# A nanobody against a Chloroflexota thioredoxin domain

Our target was a thioredoxin domain-containing protein from Chloroflexota.

Target sequence: MIPDFTLPLFSGYEYAGQSEVKLSELRGKVVVLNFWASWCKPCEQEAAELQQAWEFYEPTGQVIFLGVDYVDTEPEARIYLQKFHITFANGPDMGTRISQLFRIQGVPETYFIDKTGVLRYVQVGPFTSVGQIQAQIDALLSE

Starting nanobody, numbered sequentially along its chain: EVQLVESGGGVVQPGGSLRLSCVASRITLGTNTMAWYRQTPGNQRDWLATISSNDRALYADSVKGRFTVSRDNAKNTVYLQMNSLRPEDTALYYCRDTTLGYWGQGTLVTVSS

Modelled complex:
């Protein structure tokens, strides 16, 4: 059972034109929840892969990527997002509340949540290929 | 200026086939994810197919098995091969560069007897 949360979103990184998103309101969609930070070198190793996967699945309307910026500042987070040309929704983990709810061990960590809100897979550490990300999403979409 | 231009639309009988083309200028498609959509009047654009830079494809259930997306990087072109066409496939068809966010102008497909 995964905890619900509300993620405030950086300006320019909104979801559906809204400045925040509540996880429970995303039922019907596969959610890829990525914890990252601008100071995290392994996060940089997967950033392009996450963006490529987002571009591949975003047209379907069935998949949402959410980036949760862990222990960071907004100016540094924005530099990171711009550097990797990220276009999916992103916002700060205020008071580390979301990372504490998920009990993350560090960054990056990526949580794959199915259309019914059930956690199905957790990746600890960076992805090394777009194919790894796609395989997880495809499995959840085929259900 | 960046342009995506669709072509190959027309009138066809049910069960027929058409191949749509999307040609790009001022950008190179070979490194980008491309998608096809269609739209009927009064409705939102519906996603049909996506093709990655590595030619991996994904299809909407409504067209899976009937439509095939492909690309020819030498011609800077993405194709949508449409087979077994049905009257409900009548729509304005658009290509989109999902990496850069550009849309084409659309090409009309009419399926009627």
């Amino acid at each position: 059972m995964i905890p619900d949360f509300t993620l405030p979103l950086f300006s320019g990184y909104e979801y559906a034109g809204q400045s925040e998103v509540k996880l429970s309101e995303l039922r019907g969609k596969v959610v890829v929840l990525n914890f990252w930070a601008s100071w995290c070198k392994p996060c940089e190793q997967e950033a392009a892969e996450l963006q490529q996967a987002w571009e591949f699945y975003e047209p379907t309307g069935q998949v949402i990527f959410l980036g949760v910026d862990y222990v960071d500042t907004e100016p540094e987070a924005r530099i990171y997002l711009q550097k990797f040309h990220i276009t999916f929704a992103n916002g700060p983990d205020m008071g580390t509340r979301i990372s504490q709810l998920f009990r993350i061990q560090g960054v990056p960590e990526t949580y794959f949540i199915d259309k019914t809100g059930v956690l199905r897979y957790v990746q600890v550490g960076p992805f090394t290929s777009v194919g790894q990300i796609q395989a997880q999403i495809d499995a959840l979409l085929s259900e | 200026e960046v342009q995506l231009v669709e072509s190959g639309g027309g009138v066809v009988q049910p069960g027929g086939s058409l191949r749509l083309s999307c040609v790009a200028s001022r950008i190179t498609l070979g490194t980008n994810t491309m998608a096809w959509y269609r739209q009927t009047p009064g409705n939102q654009r519906d996603w049909l197919a996506t093709i990655s830079s590595n030619d991996r494809a994904l299809y909407a259930d409504s067209v899976k098995g009937r439509f095939t997306v492909s690309r020819d990087n030498a011609k800077n072109t993405v194709y949508l091969q449409m087979n077994s066409l049905r009257p409900e496939d009548t729509a304005l068809y658009y290509c989109r560069d999902t990496t850069l966010g550009y849309w084409g102008q659309g090409t009309l497909v009419t399926v009627s007897s």

All structures and binding outcomes here were predicted by a computer model, not measured.

## The CDR1 and CDR2 loops

The first design carried G30→S in the binder's CDR1, with N54→T and A57→T in CDR2. Its predicted affinity for the target increased. Before and after, positions 30 and 54 made no lasting contact, and 57 only grazed target F56, so the contacts did not explain the gain. All three swaps entered the template, our best design so far.

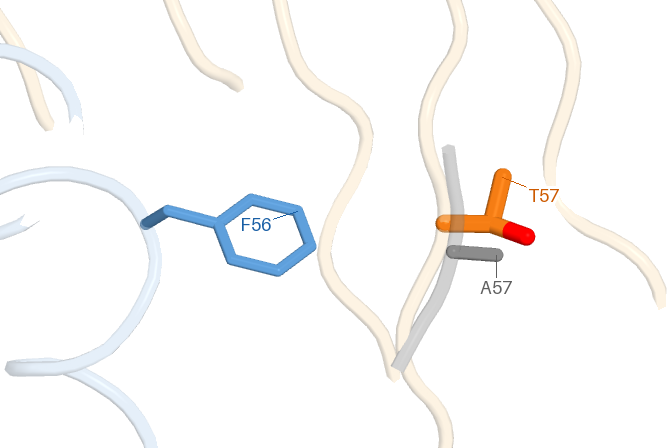
A57→T beside target F56, with the old side chain gray, the new one orange and the target blue. Throughout, dashed lines are the polar contacts of just the one model drawn; only those that persist from model to model count as bonds in the text.

R56→M, T57→K and R96→F seemed to diminish predicted affinity sharply. M56 still lay against target F56 but lost the arginine's hydrogen bond to target Q134. Binder R96 had formed a salt bridge with target E58, whereas F96 met target D138 and S142 in a different pose. Perhaps that charge pair had helped orient the binder.

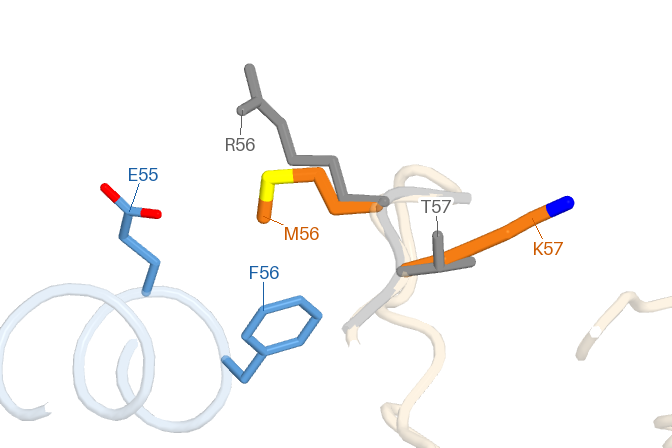
R56→M and T57→K near target E55 and F56, with the old binder laid onto the new pose.

## Around target E55, F56 and Y57

With L58→A and T99→I, the complex was expected to be far less stable. Binder L58 had rested on target F56 and Y57, while T99 in CDR3 had hydrogen-bonded to target E55. The variant could not be placed reliably. Alanine may have covered too little of the rings, and isoleucine offered no hydroxyl.

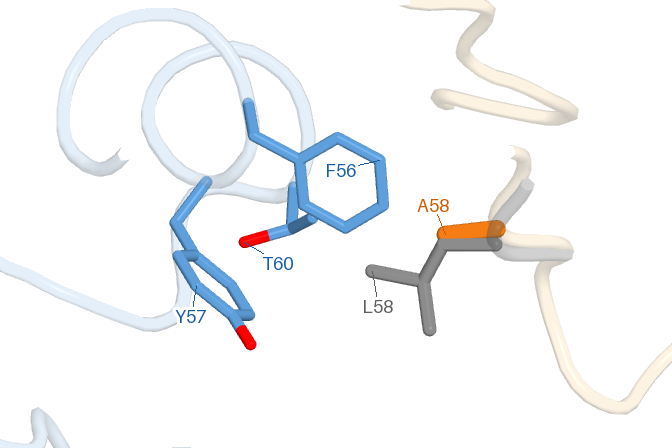
L58→A beside target F56, Y57 and T60.

The model said T33→I and T54→Q weakened the interface. In CDR1, T33 had touched target E55, and I33 reached F56 as well, while position 54 stayed out of steady contact. So why the loss? Possibly a purely hydrocarbon side chain suited the glutamate less well, though neither swap was tested alone.

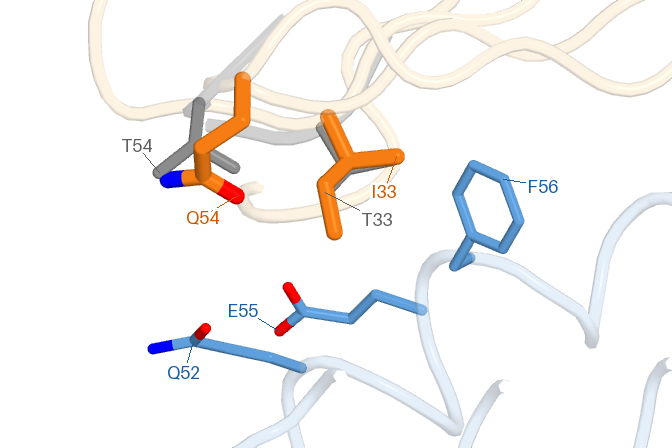
T33→I and T54→Q with target Q52, E55 and F56.

The binder bearing T33→H, T57→L and L58→I fell far below the template in predicted binding. The old residues had met target E55, F56 and Y57 between them, but no dependable pose showed what the new ones did. Histidine's bulk, or isoleucine's branch near the backbone, may have spoiled the fit.

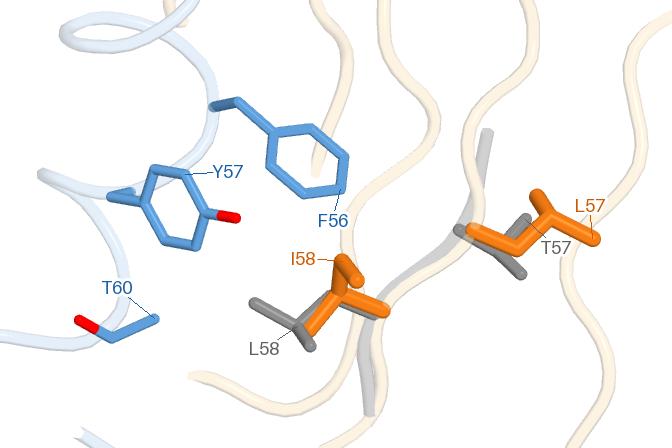
L58→I and T57→L, laid onto the template's pose, near target F56, Y57 and T60.

Next came S52→H, L58→I and R96→K, and computed affinity dropped steeply. Binder S52 and L58 had both leaned on target F56, and R96 had paired with target E58. The new arrangement was uncertain. Lysine kept the positive charge, so charge at 96 was apparently not enough to carry this combination.

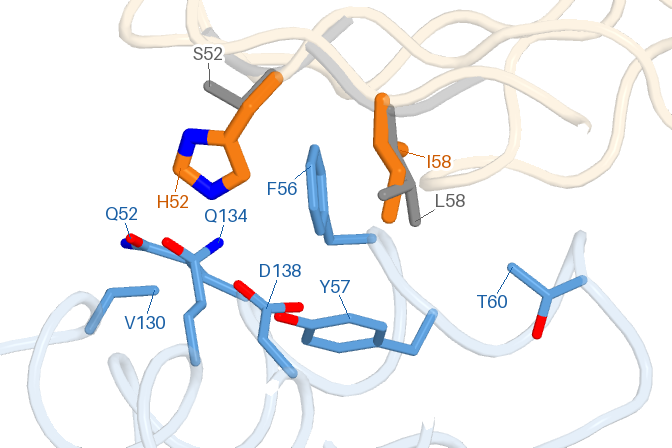
L58→I and S52→H, overlaid on the template's pose, with target residues including F56, Y57 and Q134.

## The helical stretch from target E55 to P59

T50→A and T98→N appeared to cut predicted affinity severely. Binder T50 had sat against target F56, while T98 had touched target P59 and hydrogen-bonded to the backbone of E55. No convincing complex emerged. Alanine may have left a gap, and asparagine may have been too polar for the proline ring.

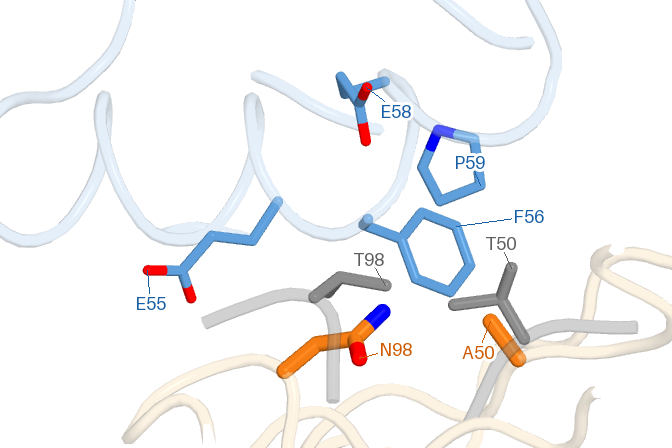
T98→N and T50→A with target E55, F56, E58 and P59.

Once the binder acquired T50→F and S52→W, the modelled complex was much less stable. Two small residues that had bordered target F56 became large aromatics, and the binder found no clear placement. Aromatic rings can stack favorably, but here there was probably no room.

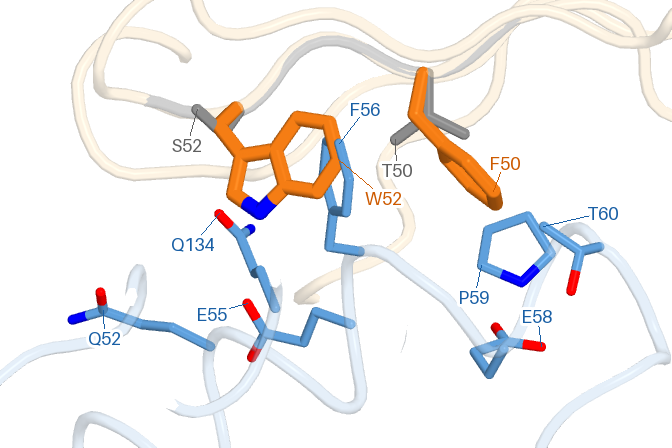
S52→W and T50→F, laid onto the template's pose, around target E55, F56 and P59.

According to the model, L58→W and T99→H greatly weakened the interface. With no trustworthy pose, we could only infer why. Tryptophan may have overfilled leucine's place on target F56 and Y57, and histidine may have missed threonine's hydrogen bond to target E55.

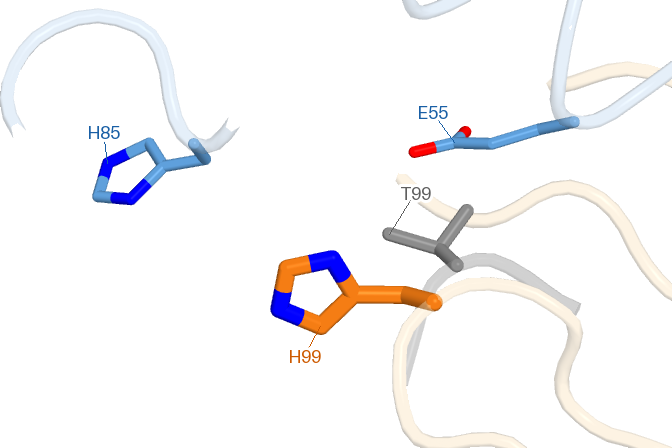
T99→H, overlaid on the template's pose, near target E55 and H85.

The design with T50→N and T98→Y was predicted to trail the template by a wide margin. The threonines had contacted target F56, E55 and P59, and their replacements could not be positioned with confidence. An amide beside phenylalanine and a bulky ring beside proline were both plausible mismatches.

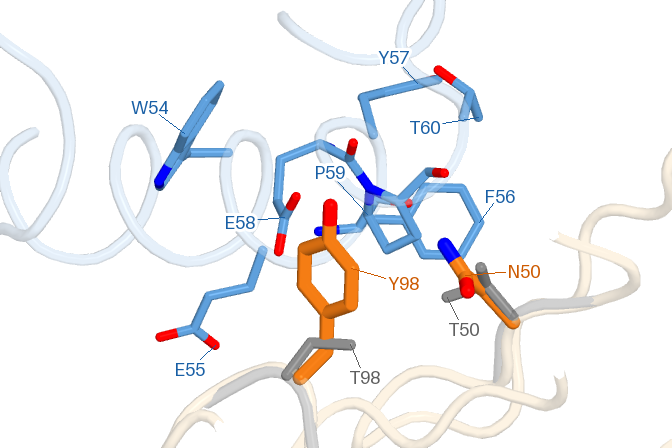
T98→Y and T50→N, laid onto the template's pose, near target E55, F56 and P59.

For the T33→G, R56→P and T99→S variant, predicted affinity decreased greatly. Both threonines had touched target E55, and R56 had reached target F56 and Q134. The new pose was unresolved. Smaller residues may have loosened the packing on E55, while proline may have distorted CDR2.

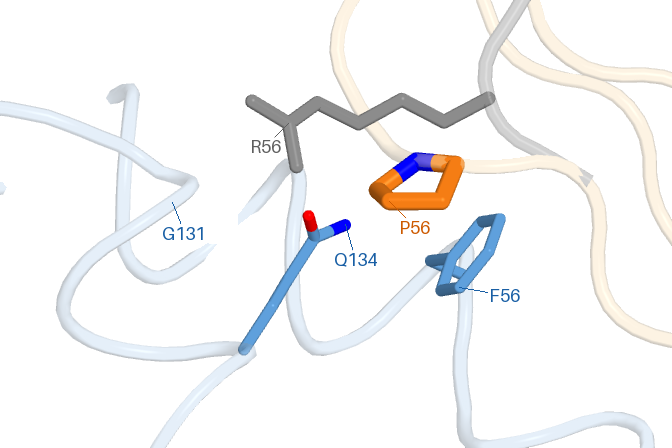
R56→P, overlaid on the template's pose, beside target F56, G131 and Q134.

## CDR3 and target E58

R96→H with T98→S seemed to cost much of the computed affinity. No reliable geometry emerged. Histidine, shorter and mostly neutral, was unlikely to replace arginine's salt bridge to target E58, and serine lacked a methyl group that may have helped T98 sit on target P59.

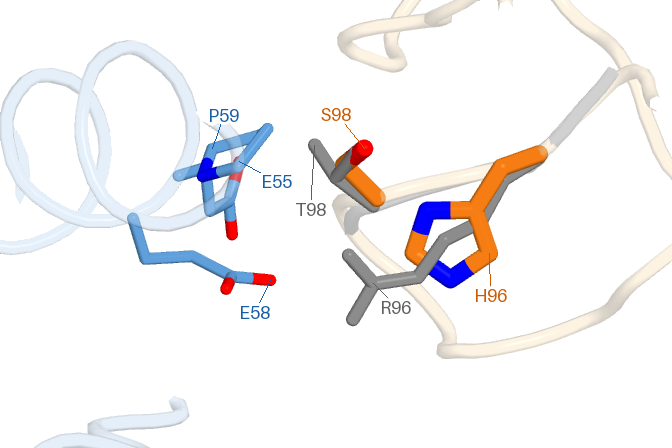
T98→S and R96→H, laid onto the template's pose, with target E55, E58 and P59.

Given R96→S, T98→N and T99→S, the complex was expected to lose a great deal of stability. These swaps altered CDR3's contacts with target E58, P59 and E55 at once, leaving the binder's position in doubt. The missing positive charge was one likely contributor.

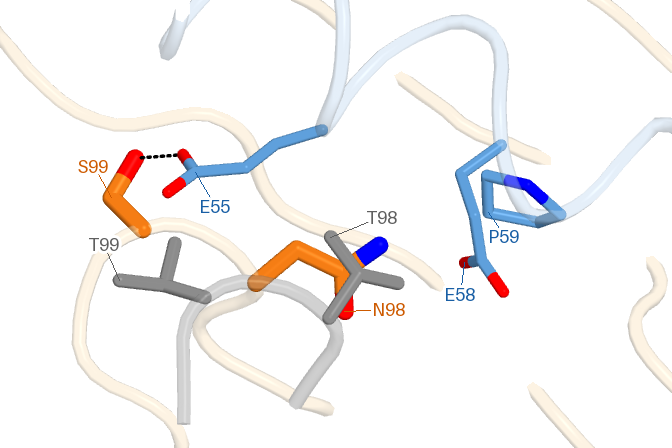
T98→N and T99→S with target E55, E58 and P59.

## CDR2 and CDR3 along the helix

The model indicated that R56→N, L58→V and T99→R weakened the interface markedly. N56 and V58 kept touching target F56 but lost target Q134 and Y57, respectively. R99 traded threonine's hydrogen bond for a salt bridge with target E55. A new charge pair evidently did not guarantee a better design.

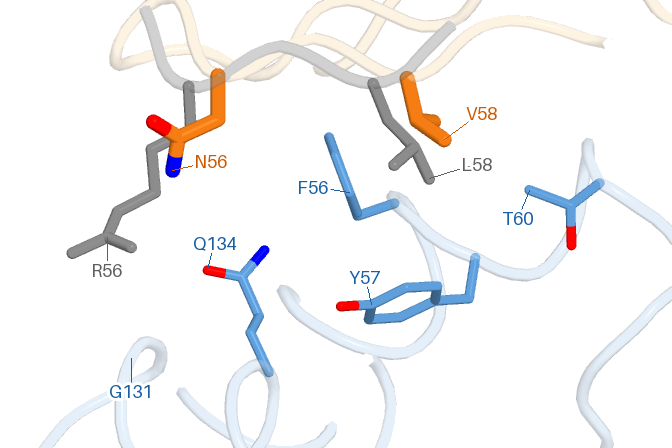
R56→N and L58→V near target F56, Y57 and Q134.

The binder bearing R56→S and T98→V outperformed the template in predicted binding. S56 stayed against target F56 but gave up Q134. V98 lost the hydrogen bond to the target backbone and nestled against E55 and P59. Valine, shaped like threonine but nonpolar, may have suited that surface better, although neither swap could be credited alone. Both joined the template.

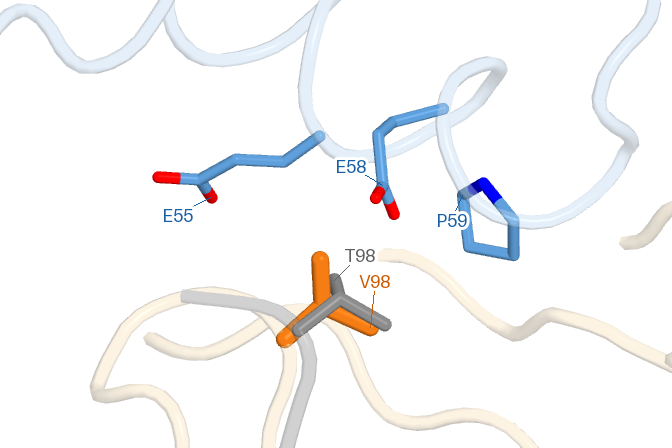
T98→V beside target E55, E58 and P59.

With S56→R, T57→A and V98→T, all reversions to starting residues, predicted affinity fell sharply. The hydrogen bonds to target Q134 and the E55 backbone returned, and A57, like T57, only brushed target F56. Those bonds may have been worth less than valine's packing, or T57 may have mattered in a way its contacts did not show.

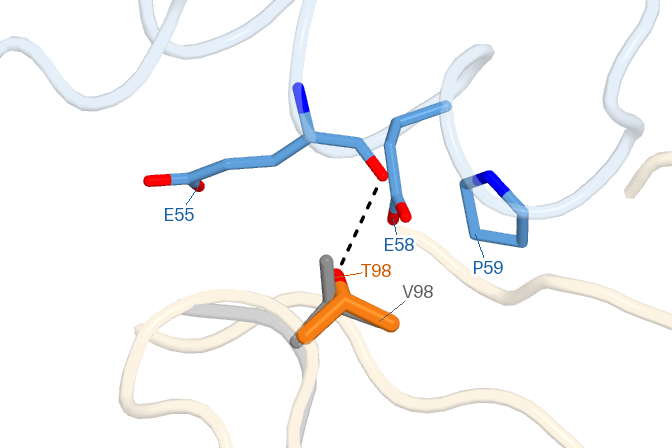
V98→T beside target E55, E58 and P59.

S56→H and R96→N appeared to reduce modelled affinity drastically. The variant had no well-defined pose. Histidine may have crowded target F56 where serine had fitted, and neutral asparagine could not form arginine's salt bridge with target E58.

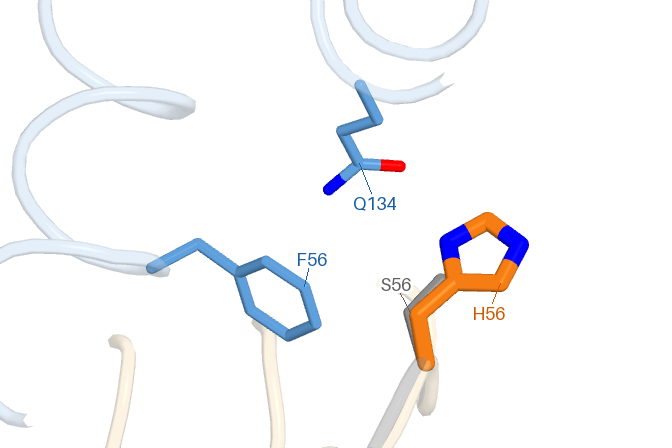
S56→H, overlaid on the template's pose, near target F56 and Q134.

When the binder took on T50→V and R96→N, the complex was predicted to be far less stable. V50 touched target F56 as threonine had, but N96 lost the salt bridge to target E58 and found no lasting partner. That pointed toward position 96, without clearing the valine.

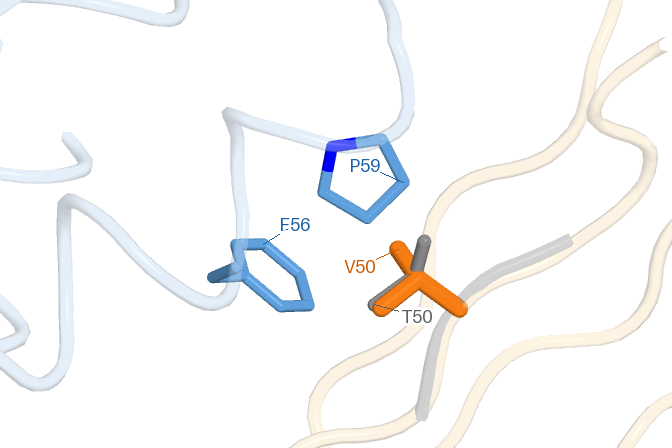
T50→V beside target F56 and P59.

## The whole interface

The best design overall carried G30→S, N54→T, R56→S, A57→T and T98→V. It had a confidently modelled interface and was predicted to bind far better than the start.

Its sequence: EVQLVESGGGVVQPGGSLRLSCVASRITLSTNTMAWYRQTPGNQRDWLATISSTDSTLYADSVKGRFTVSRDNAKNTVYLQMNSLRPEDTALYYCRDVTLGYWGQGTLVTVSS

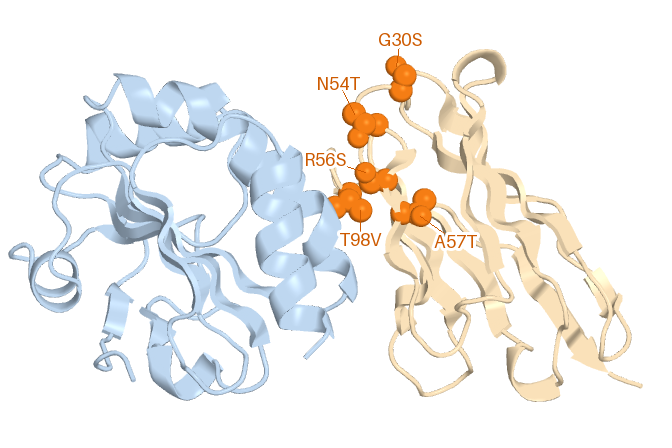
The final complex, with the target pale blue, the binder pale orange and side chains that differ from the start as orange spheres.

So what did this target want? The predictions favored a close fit along its helical stretch from E55 to T60. In the binder's CDR3, that meant arginine at 96 for target E58, a compact nonpolar valine at 98 against E55 and P59, and threonine at 99 to hydrogen-bond with E55. Around target F56, they favored the binder's small T50, S52 and S56, with L58 reaching Y57 too. Binder T33 rested on target E55, while A35 and the framework's Y37 and W47, none of them varied, covered target P59.

The predictions disfavored designs that replaced R96 or L58, or put large rings at 33, 50, 52, 98 or 99. Because swaps always came in groups, each preference remained an inference. Taken together, they favored compact packing and the salt bridge to target E58 over added bulk or extra hydrogen bonds.